# Shaping a nanobody against a transposase

Target, a transposase from Pseudomonadota (possibly a single domain): MTKQRRTFSAEFKREAVGLVLDQDYSHIEASRSLGVGESALRRWVDQVQQERTGVTPQSKALTPEQQKIQELEARIARLEREKG

Starting nanobody: QVQLQESGGGLVQAGGSLRLSCAASGGTSGLTVMAWFRQAPGKAREFAAGIFLAIEFPDYEDSVKGRFTISRDNAKNTMYLQMNSLKPEDTAVYYCAAAEARSSFDVVDSSGYDYWGKGTQVTVSS

Co-folded model of the target and the binder:
């Protein structure tokens, strides 16, 4: 046993994500019902969503907030080029 | 306000079975996890089995996997622990515990549980 025993099984993560994606729980509701951090749950949800859409998680090894910032920055760059 | 009452303990021969019950009463709608902890003579209280109520997902300490089954009757607010193939080392006081919703929770950590029963003795003779 290690201090990082907080490794969750794939089955647990799948059930947790299912609350959000399949049963209409908010991230907060699911995280509090399971006692997992909202950030961890959001990462698991984003991972499953990216896998369902074909985006590899390795190219997106950022936190959910960092991923959103990166996405918004890329969108801003595209819009700035279009305005020219 | 949550009260937990264990029952079903007793004396049984090795290889036998017992079924423990934990009836929860009071403001139980906020509970998210229920669990069984056990304390053998001269030892610390340790996690045996738990269940995450929203997904009915069980978790077991390694030494009881395959022999113990945790389950729940939502209509009666009662959790059960079916203990099969009992061994003398299963002898302990078994405590029911429950926790309310929170942002971080370790199911095996007794300090994270808000409510505790008084315990029920299980004795397994050889």
């Amino acid at each position: 046993m290690t201090k990082q025993r907080r490794t969750f099984s794939a089955e647990f993560k799948r059930e947790a994500v299912g609350l959000v994606l399949d049963q209409d729980y908010s991230h907060i509701e699911a995280s509090r019902s399971l006692g997992v951090g909202e950030s961890a749950l959001r990462r698991w949800v984003d991972q499953v969503q990216q896998e369902r859409t074909g985006v590899t998680p390795q190219s997106k090894a950022l936190t959910p907030e960092q991923q959103k910032i990166q996405e918004l920055e890329a969108r801003i760059a595209r819009l700035e080029r279009e305005k020219g | 306000q949550v009260q937990l009452q264990e029952s079903g303990g007793g004396l049984v021969q090795a290889g036998g079975s017992l079924r423990l019950s934990c009836a929860a009463s009071g403001g139980t709608s906020g509970l998210t996890v229920m669990a069984w902890f056990r304390q053998a003579p001269g030892k610390a209280r340790e996690f045996a089995a738990g269940i995450f109520l929203a997904i009915e997902f069980p978790d077991y300490e390694d030494s009881v996997k395959g022999r113990f089954t945790i389950s729940r009757d939502n209509a009666k607010n009662t959790m059960y622990l079916q203990m099969n193939s009992l061994k003398p080392e299963d002898t302990a006081v078994y405590y029911c515990a429950a926790a309310e919703a929170r942002s971080s929770f370790d199911v095996v950590d007794s300090s994270g549980y808000d409510y505790w029963g008084k315990g029920t003795q299980v004795t397994v003779s050889s």

Residues are numbered sequentially along each chain, not by an antibody scheme. All structures and outcomes here are computed predictions, not laboratory measurements.

The site spans two helical stretches of the target and nearby loops. The binder's CDR2 covers target Glu11, Phe12, Glu15, Leu19 and Leu34. CDR1 touches target Ser33, and CDR3 makes backbone hydrogen bonds with target Arg32, Gly35 and Gly37. Every substitution is made in the binder and compared with the current lead, initially the starting design.

## The CDR3 loop

Does Asp106 to Ala in CDR3 push affinity up or down? Down, the prediction says. The aspartate only grazes target Arg5 and Arg6, yet the alanine design has no reliable pose. A negative charge may suit this basic stretch even without close contact.

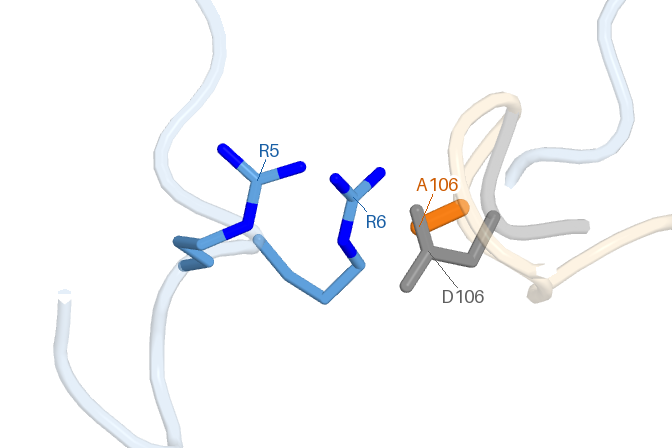
Asp106 to Ala near target Arg5 and Arg6, overlaid on the earlier pose, with the old side chain gray, the new one orange and target residues blue. Each close-up shows one of several predicted models, with close polar atoms joined by dashes; only those that persist from model to model count as bonds in the text.

With Arg102 to Asp, does the nanobody bind better or worse than the current lead? Far worse, as modelled. Arg102 pairs its backbone with that of target Arg32, whereas the aspartate design finds no convincing placement. A backbone bond alone does not explain why the side chain matters.

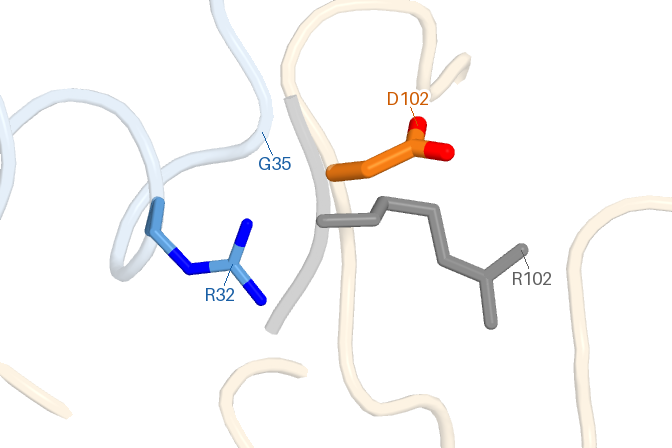
Arg102 to Asp, overlaid on the earlier pose, with target Arg32 and Gly35.

Does the Gly112 to Asp design gain or lose affinity? It is predicted to gain, and becomes the current lead. Neither residue at this CDR3 position touches the target steadily, so the contacts offer no explanation.

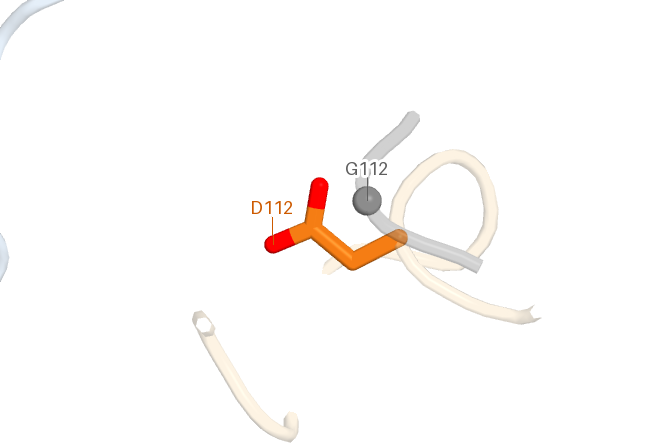
Gly112 to Asp, with no target residue close enough to draw.

Which way does Arg102 to Ser move affinity? Sharply down, in the prediction. The backbone pairing with target Arg32 gives way to an uncertain pose. Serine is neutral, so aspartate's negative charge is probably not the whole story.

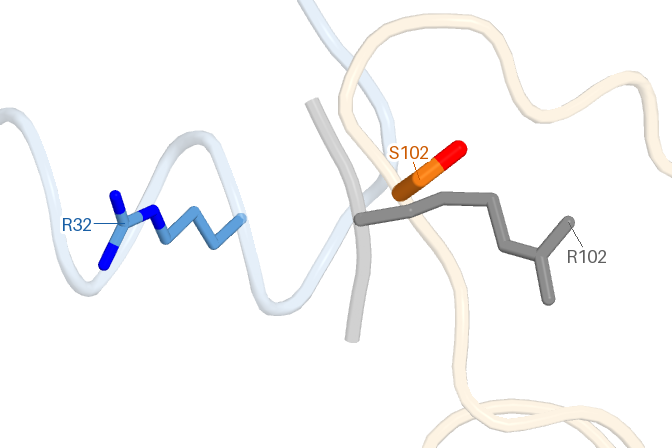
Arg102 to Ser beside target Arg32.

## CDR1, CDR2 and the hydrophobic patch

Is binding better or worse with Thr32 to Glu, Phe52 to Leu and Arg102 to Lys together? Much worse, by computation. In the current lead, Thr32 in CDR1 rests on target Ser33, Phe52 in CDR2 on target Phe12 and Leu34, and Arg102 bonds to target Arg32. The new design has no dependable pose, and no single substitution can be blamed.

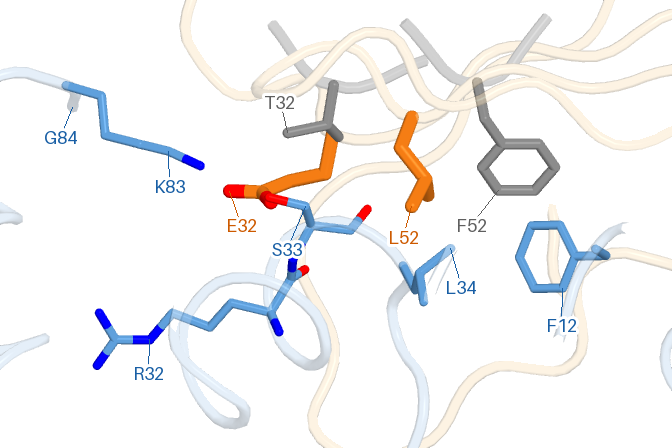
Thr32 to Glu and Phe52 to Leu, with target Phe12, Arg32, Ser33 and Leu34 among the residues drawn.

Does Phe57 to His in CDR2 gain or lose affinity? Neither; predicted affinity is about equal, and the current lead stays. Histidine keeps phenylalanine's contacts with target Glu11 and Phe12 and adds a hydrogen bond to target Glu15. That bond may merely offset having a more polar ring.

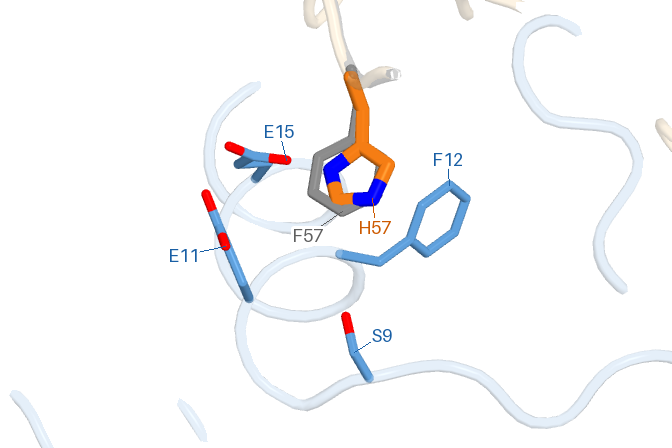
Phe57 to His with target Ser9, Glu11, Phe12 and Glu15.

Would you expect Ile55 to Ala to raise or lower affinity? The model lowers it greatly. This CDR2 isoleucine nestles against target Phe12, Glu15, Leu19 and Leu34, while the alanine design cannot be placed reliably. A lone methyl group is probably too small to cover this largely hydrophobic patch.

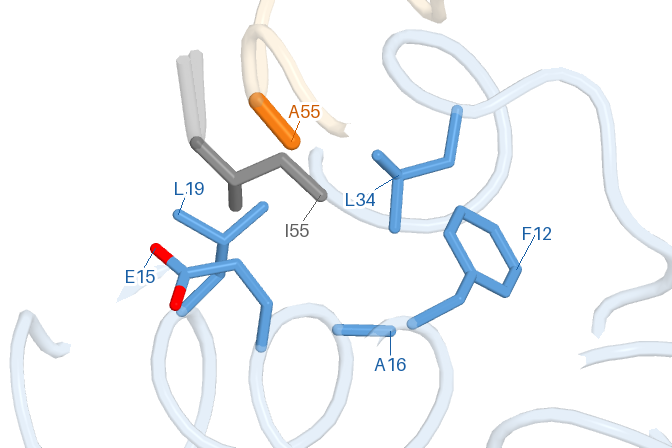
Ile55 to Ala with target Phe12, Glu15, Ala16, Leu19 and Leu34.

## CDR3 beside target Arg32 and Gly35

Does the Ala101 to Asp design hold the target more or less tightly than the current lead? Less tightly, as predicted. Alanine lies against target Arg32 and hydrogen-bonds to it through its own backbone. Aspartate keeps the packing but trades that bond for a salt bridge, which may not repay the cost of stripping water from the charges.

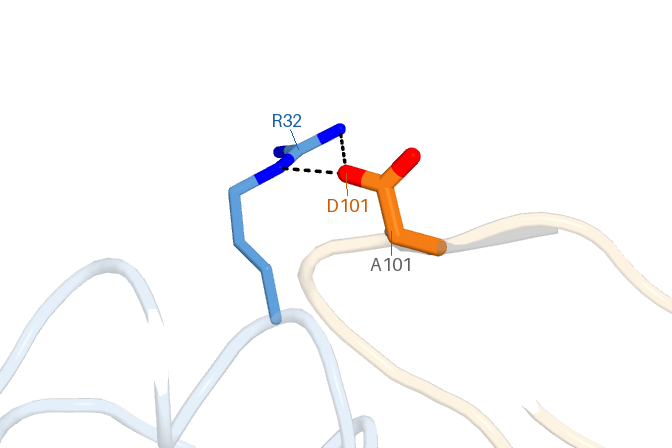
Ala101 to Asp beside target Arg32.

Is affinity gained or lost with Ser104 to Gly? The computed loss is large. Both residues just brush target Gly35, but binder Ala101 leaves target Arg32, and binder Phe105 loses its packing and backbone bond with target Gly35. Glycine's flexibility may unsettle the loop.

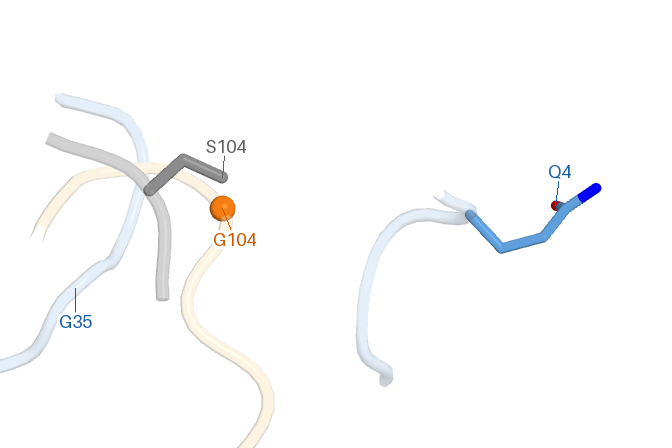
Ser104 to Gly near target Gln4 and Gly35.

## Across the three loops

Do Phe52 to Tyr, Phe57 to Tyr and Val107 to Pro together send affinity up or down? Up, in the model, and this design becomes the current lead. Both rings keep their packing, while Tyr52 adds a hydrogen bond to target Arg6 and Tyr57 one to target Ser9. In CDR3, Pro107 leans on target Arg6, where valine had no steady contact. Tyrosine plausibly suits a hydrophobic patch with a polar rim, but the credit cannot be divided among the three.

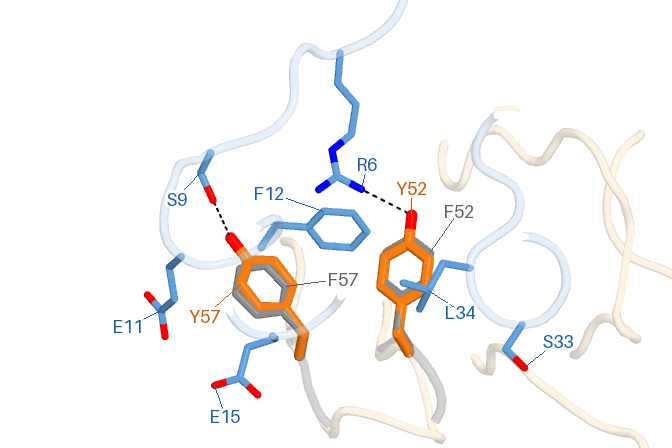
Phe52 to Tyr and Phe57 to Tyr, with target Arg6, Ser9, Phe12 and Leu34 among the residues drawn.

On this new background, is Arg102 to Ser better or worse for binding? Far worse again, as computed. The backbone bond to target Arg32 disappears, and serine only skims target Gly35 and Val36. Binder Ala101 and Phe105 also lose their holds on target Arg32 and Gly35, suggesting that arginine supports the loop's whole arrangement.

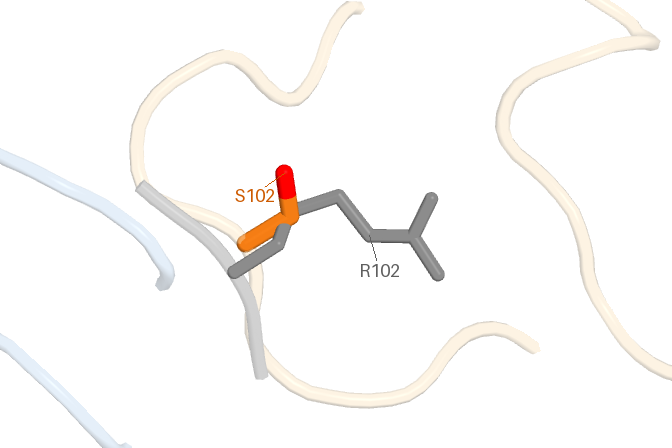
Arg102 to Ser, with the old binder overlaid on the new pose and no target residue close enough to draw.

Does Thr32 to Gly gain or lose affinity? It loses heavily, by prediction. Threonine sits against target Ser33, which glycine hardly reaches. Binder Phe105 and Pro107 also lose packing against target Gly35 and Arg6, so this CDR1 side chain may help seat CDR3.

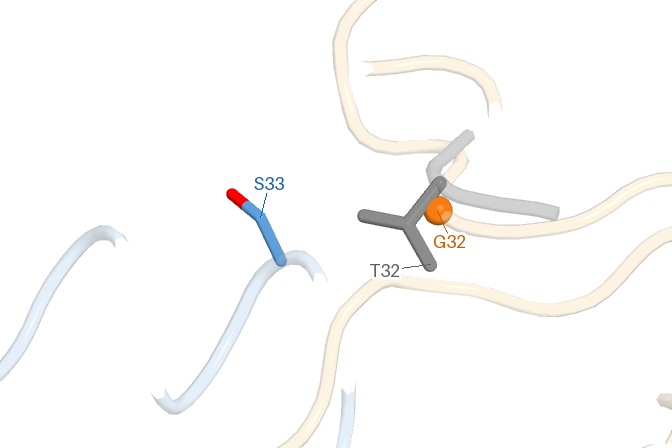
Thr32 to Gly beside target Ser33.

Is affinity higher or lower with Ser104 to Asp? Much lower, in the model. Serine lightly touches target Gly35, and aspartate does the same while also brushing target Lys3. These contacts do not explain the drop, but with glycine also faring poorly, loop shape may depend on a small, neutral side chain here.

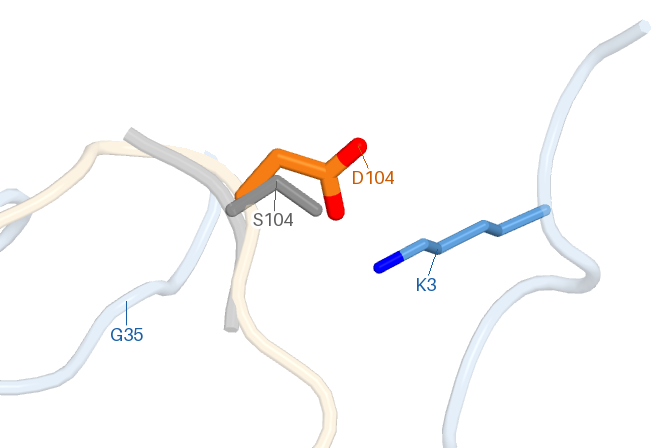
Ser104 to Asp near target Lys3 and Gly35.

Does Tyr57 to Arg leave the nanobody binding its target better or worse? Predicted binding is worse. Arginine keeps contact with target Glu11 and forms a salt bridge with target Glu15, but gives up target Phe12 and the hydrogen bond to target Ser9. Binder Pro107 also leaves target Arg6. Phenylalanine, histidine and tyrosine all reach target Phe12, so a ring seems more useful than a charge pair.

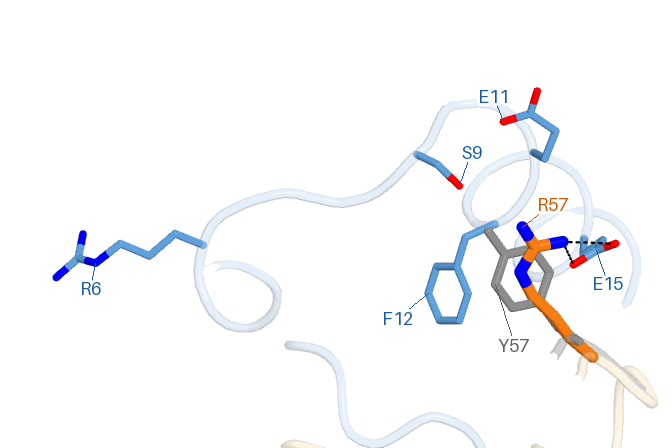
Tyr57 to Arg with target Arg6, Ser9, Glu11, Phe12 and Glu15.

Does the Arg102 to Gly design gain or lose affinity? It is expected to lose a great deal. The backbone bond to target Arg32 is replaced by a glancing contact with target Gly35. Like aspartate and serine, glycine may be unable to hold the backbone in position.

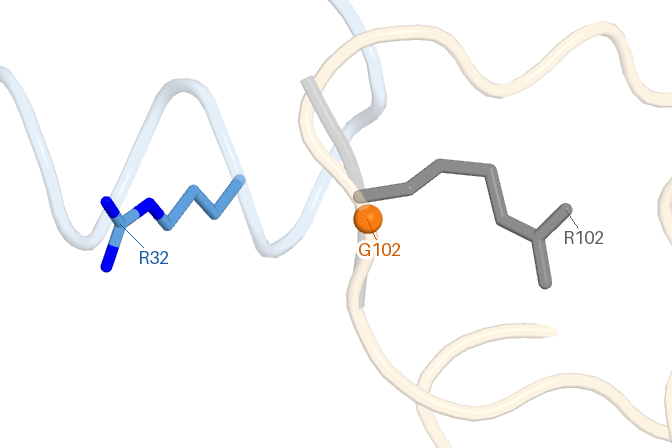
Arg102 to Gly beside target Arg32.

Does Asp59 to Phe in CDR2 push affinity up or down? Down, as modelled. Aspartate sits at the edge of target Arg6, whereas phenylalanine finds no steady partner. Binder Thr32 gains a hydrogen bond to the backbone of target Ser33, but binder Ala101 comes away from target Arg32. Again, an acid may suit the target's basic stretch.

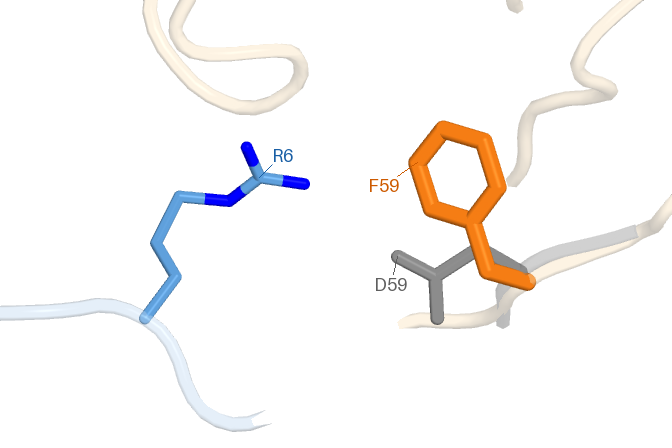
Asp59 to Phe near target Arg6.

## The start of CDR3

With Ala101 to Lys, does the nanobody bind more or less tightly than the current lead? More tightly, by prediction, and this design becomes the current lead. Lysine extends alanine's packing on target Arg32 to target Ser33. Binder Thr32 switches from packing against that serine to hydrogen-bonding with its backbone, and binder Asp106 gains a salt bridge with target Lys3. Since the shorter, oppositely charged aspartate fares worse, reach may matter more here than charge pairing.

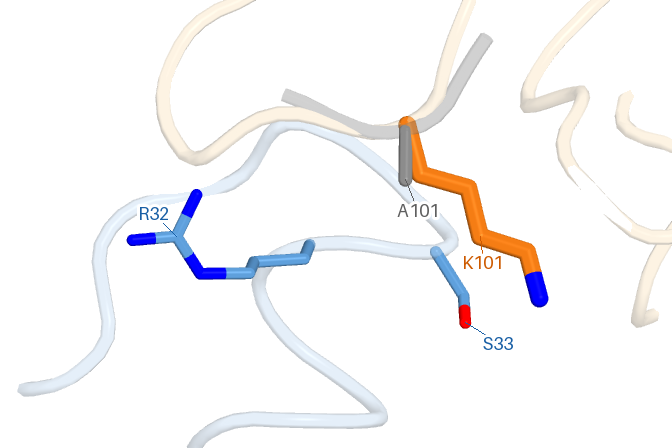
Ala101 to Lys with target Arg32 and Ser33.

Does Ala99 to Val gain or lose affinity? The predicted loss is large. Neither residue contacts the target steadily, but the surroundings shift. Binder Thr32 reverts to packing on target Ser33, and binder Phe105 gains contact with target Leu34 while losing its backbone bond to target Gly35. The salt bridge from binder Asp106 to target Lys3 also breaks. Branched valine may crowd the base of the loop.

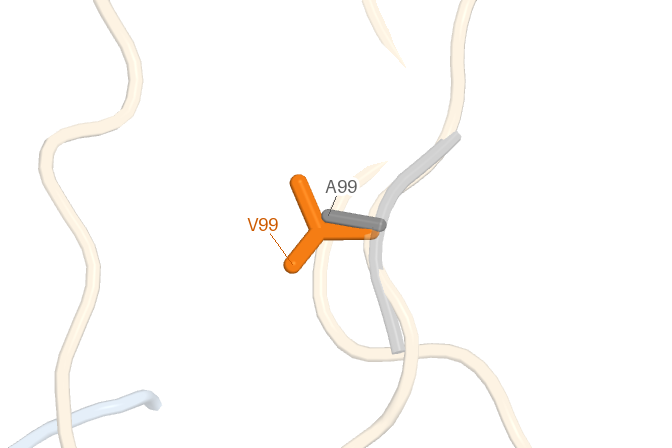
Ala99 to Val, with the old binder overlaid on the new pose and no target residue close enough to draw.

## The whole interface

The best design carries Phe52 to Tyr, Phe57 to Tyr, Ala101 to Lys, Val107 to Pro and Gly112 to Asp. It is predicted to bind far better than the starting design, and its interface is modelled with confidence.

Final sequence: QVQLQESGGGLVQAGGSLRLSCAASGGTSGLTVMAWFRQAPGKAREFAAGIYLAIEYPDYEDSVKGRFTISRDNAKNTMYLQMNSLKPEDTAVYYCAAAEKRSSFDPVDSSDYDYWGKGTQVTVSS

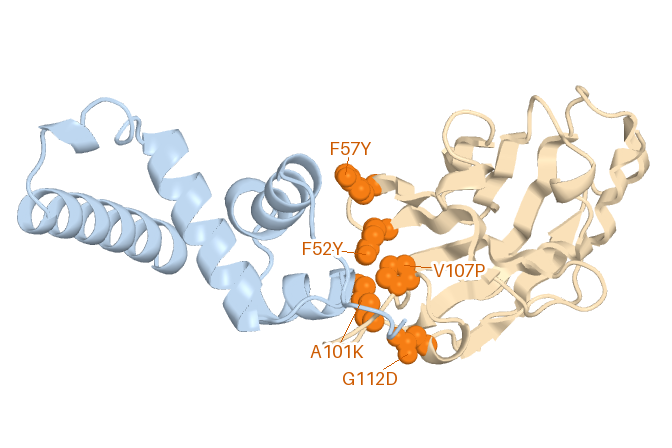
The final complex, with the target pale blue, the binder pale orange and side chains that differ from the start as orange spheres.

Over target Phe12, Leu19 and Leu34, the predictions favor a bulky hydrophobic residue at binder position 55, flanked by rings at 52 and 57. Tyrosine at 57 also reaches target Ser9.

Along target Arg32 to Gly35, they favor backbone pairing through binder Arg102 and Phe105, with a long lysine at 101 and threonine at 32. Small binder Ala99 and Ser104 appear to preserve the loop's shape. Near the target's basic N-terminus, the preferred design keeps aspartates at 59 and 106 and rests Pro107 on target Arg6. Binder Asp112 helps for reasons the contacts leave open.

The predictions argue against trimming binder Thr32 or Ile55, replacing Arg102 or Ser104, enlarging Ala99, and adding salt bridges at the expense of existing packing or hydrogen bonds.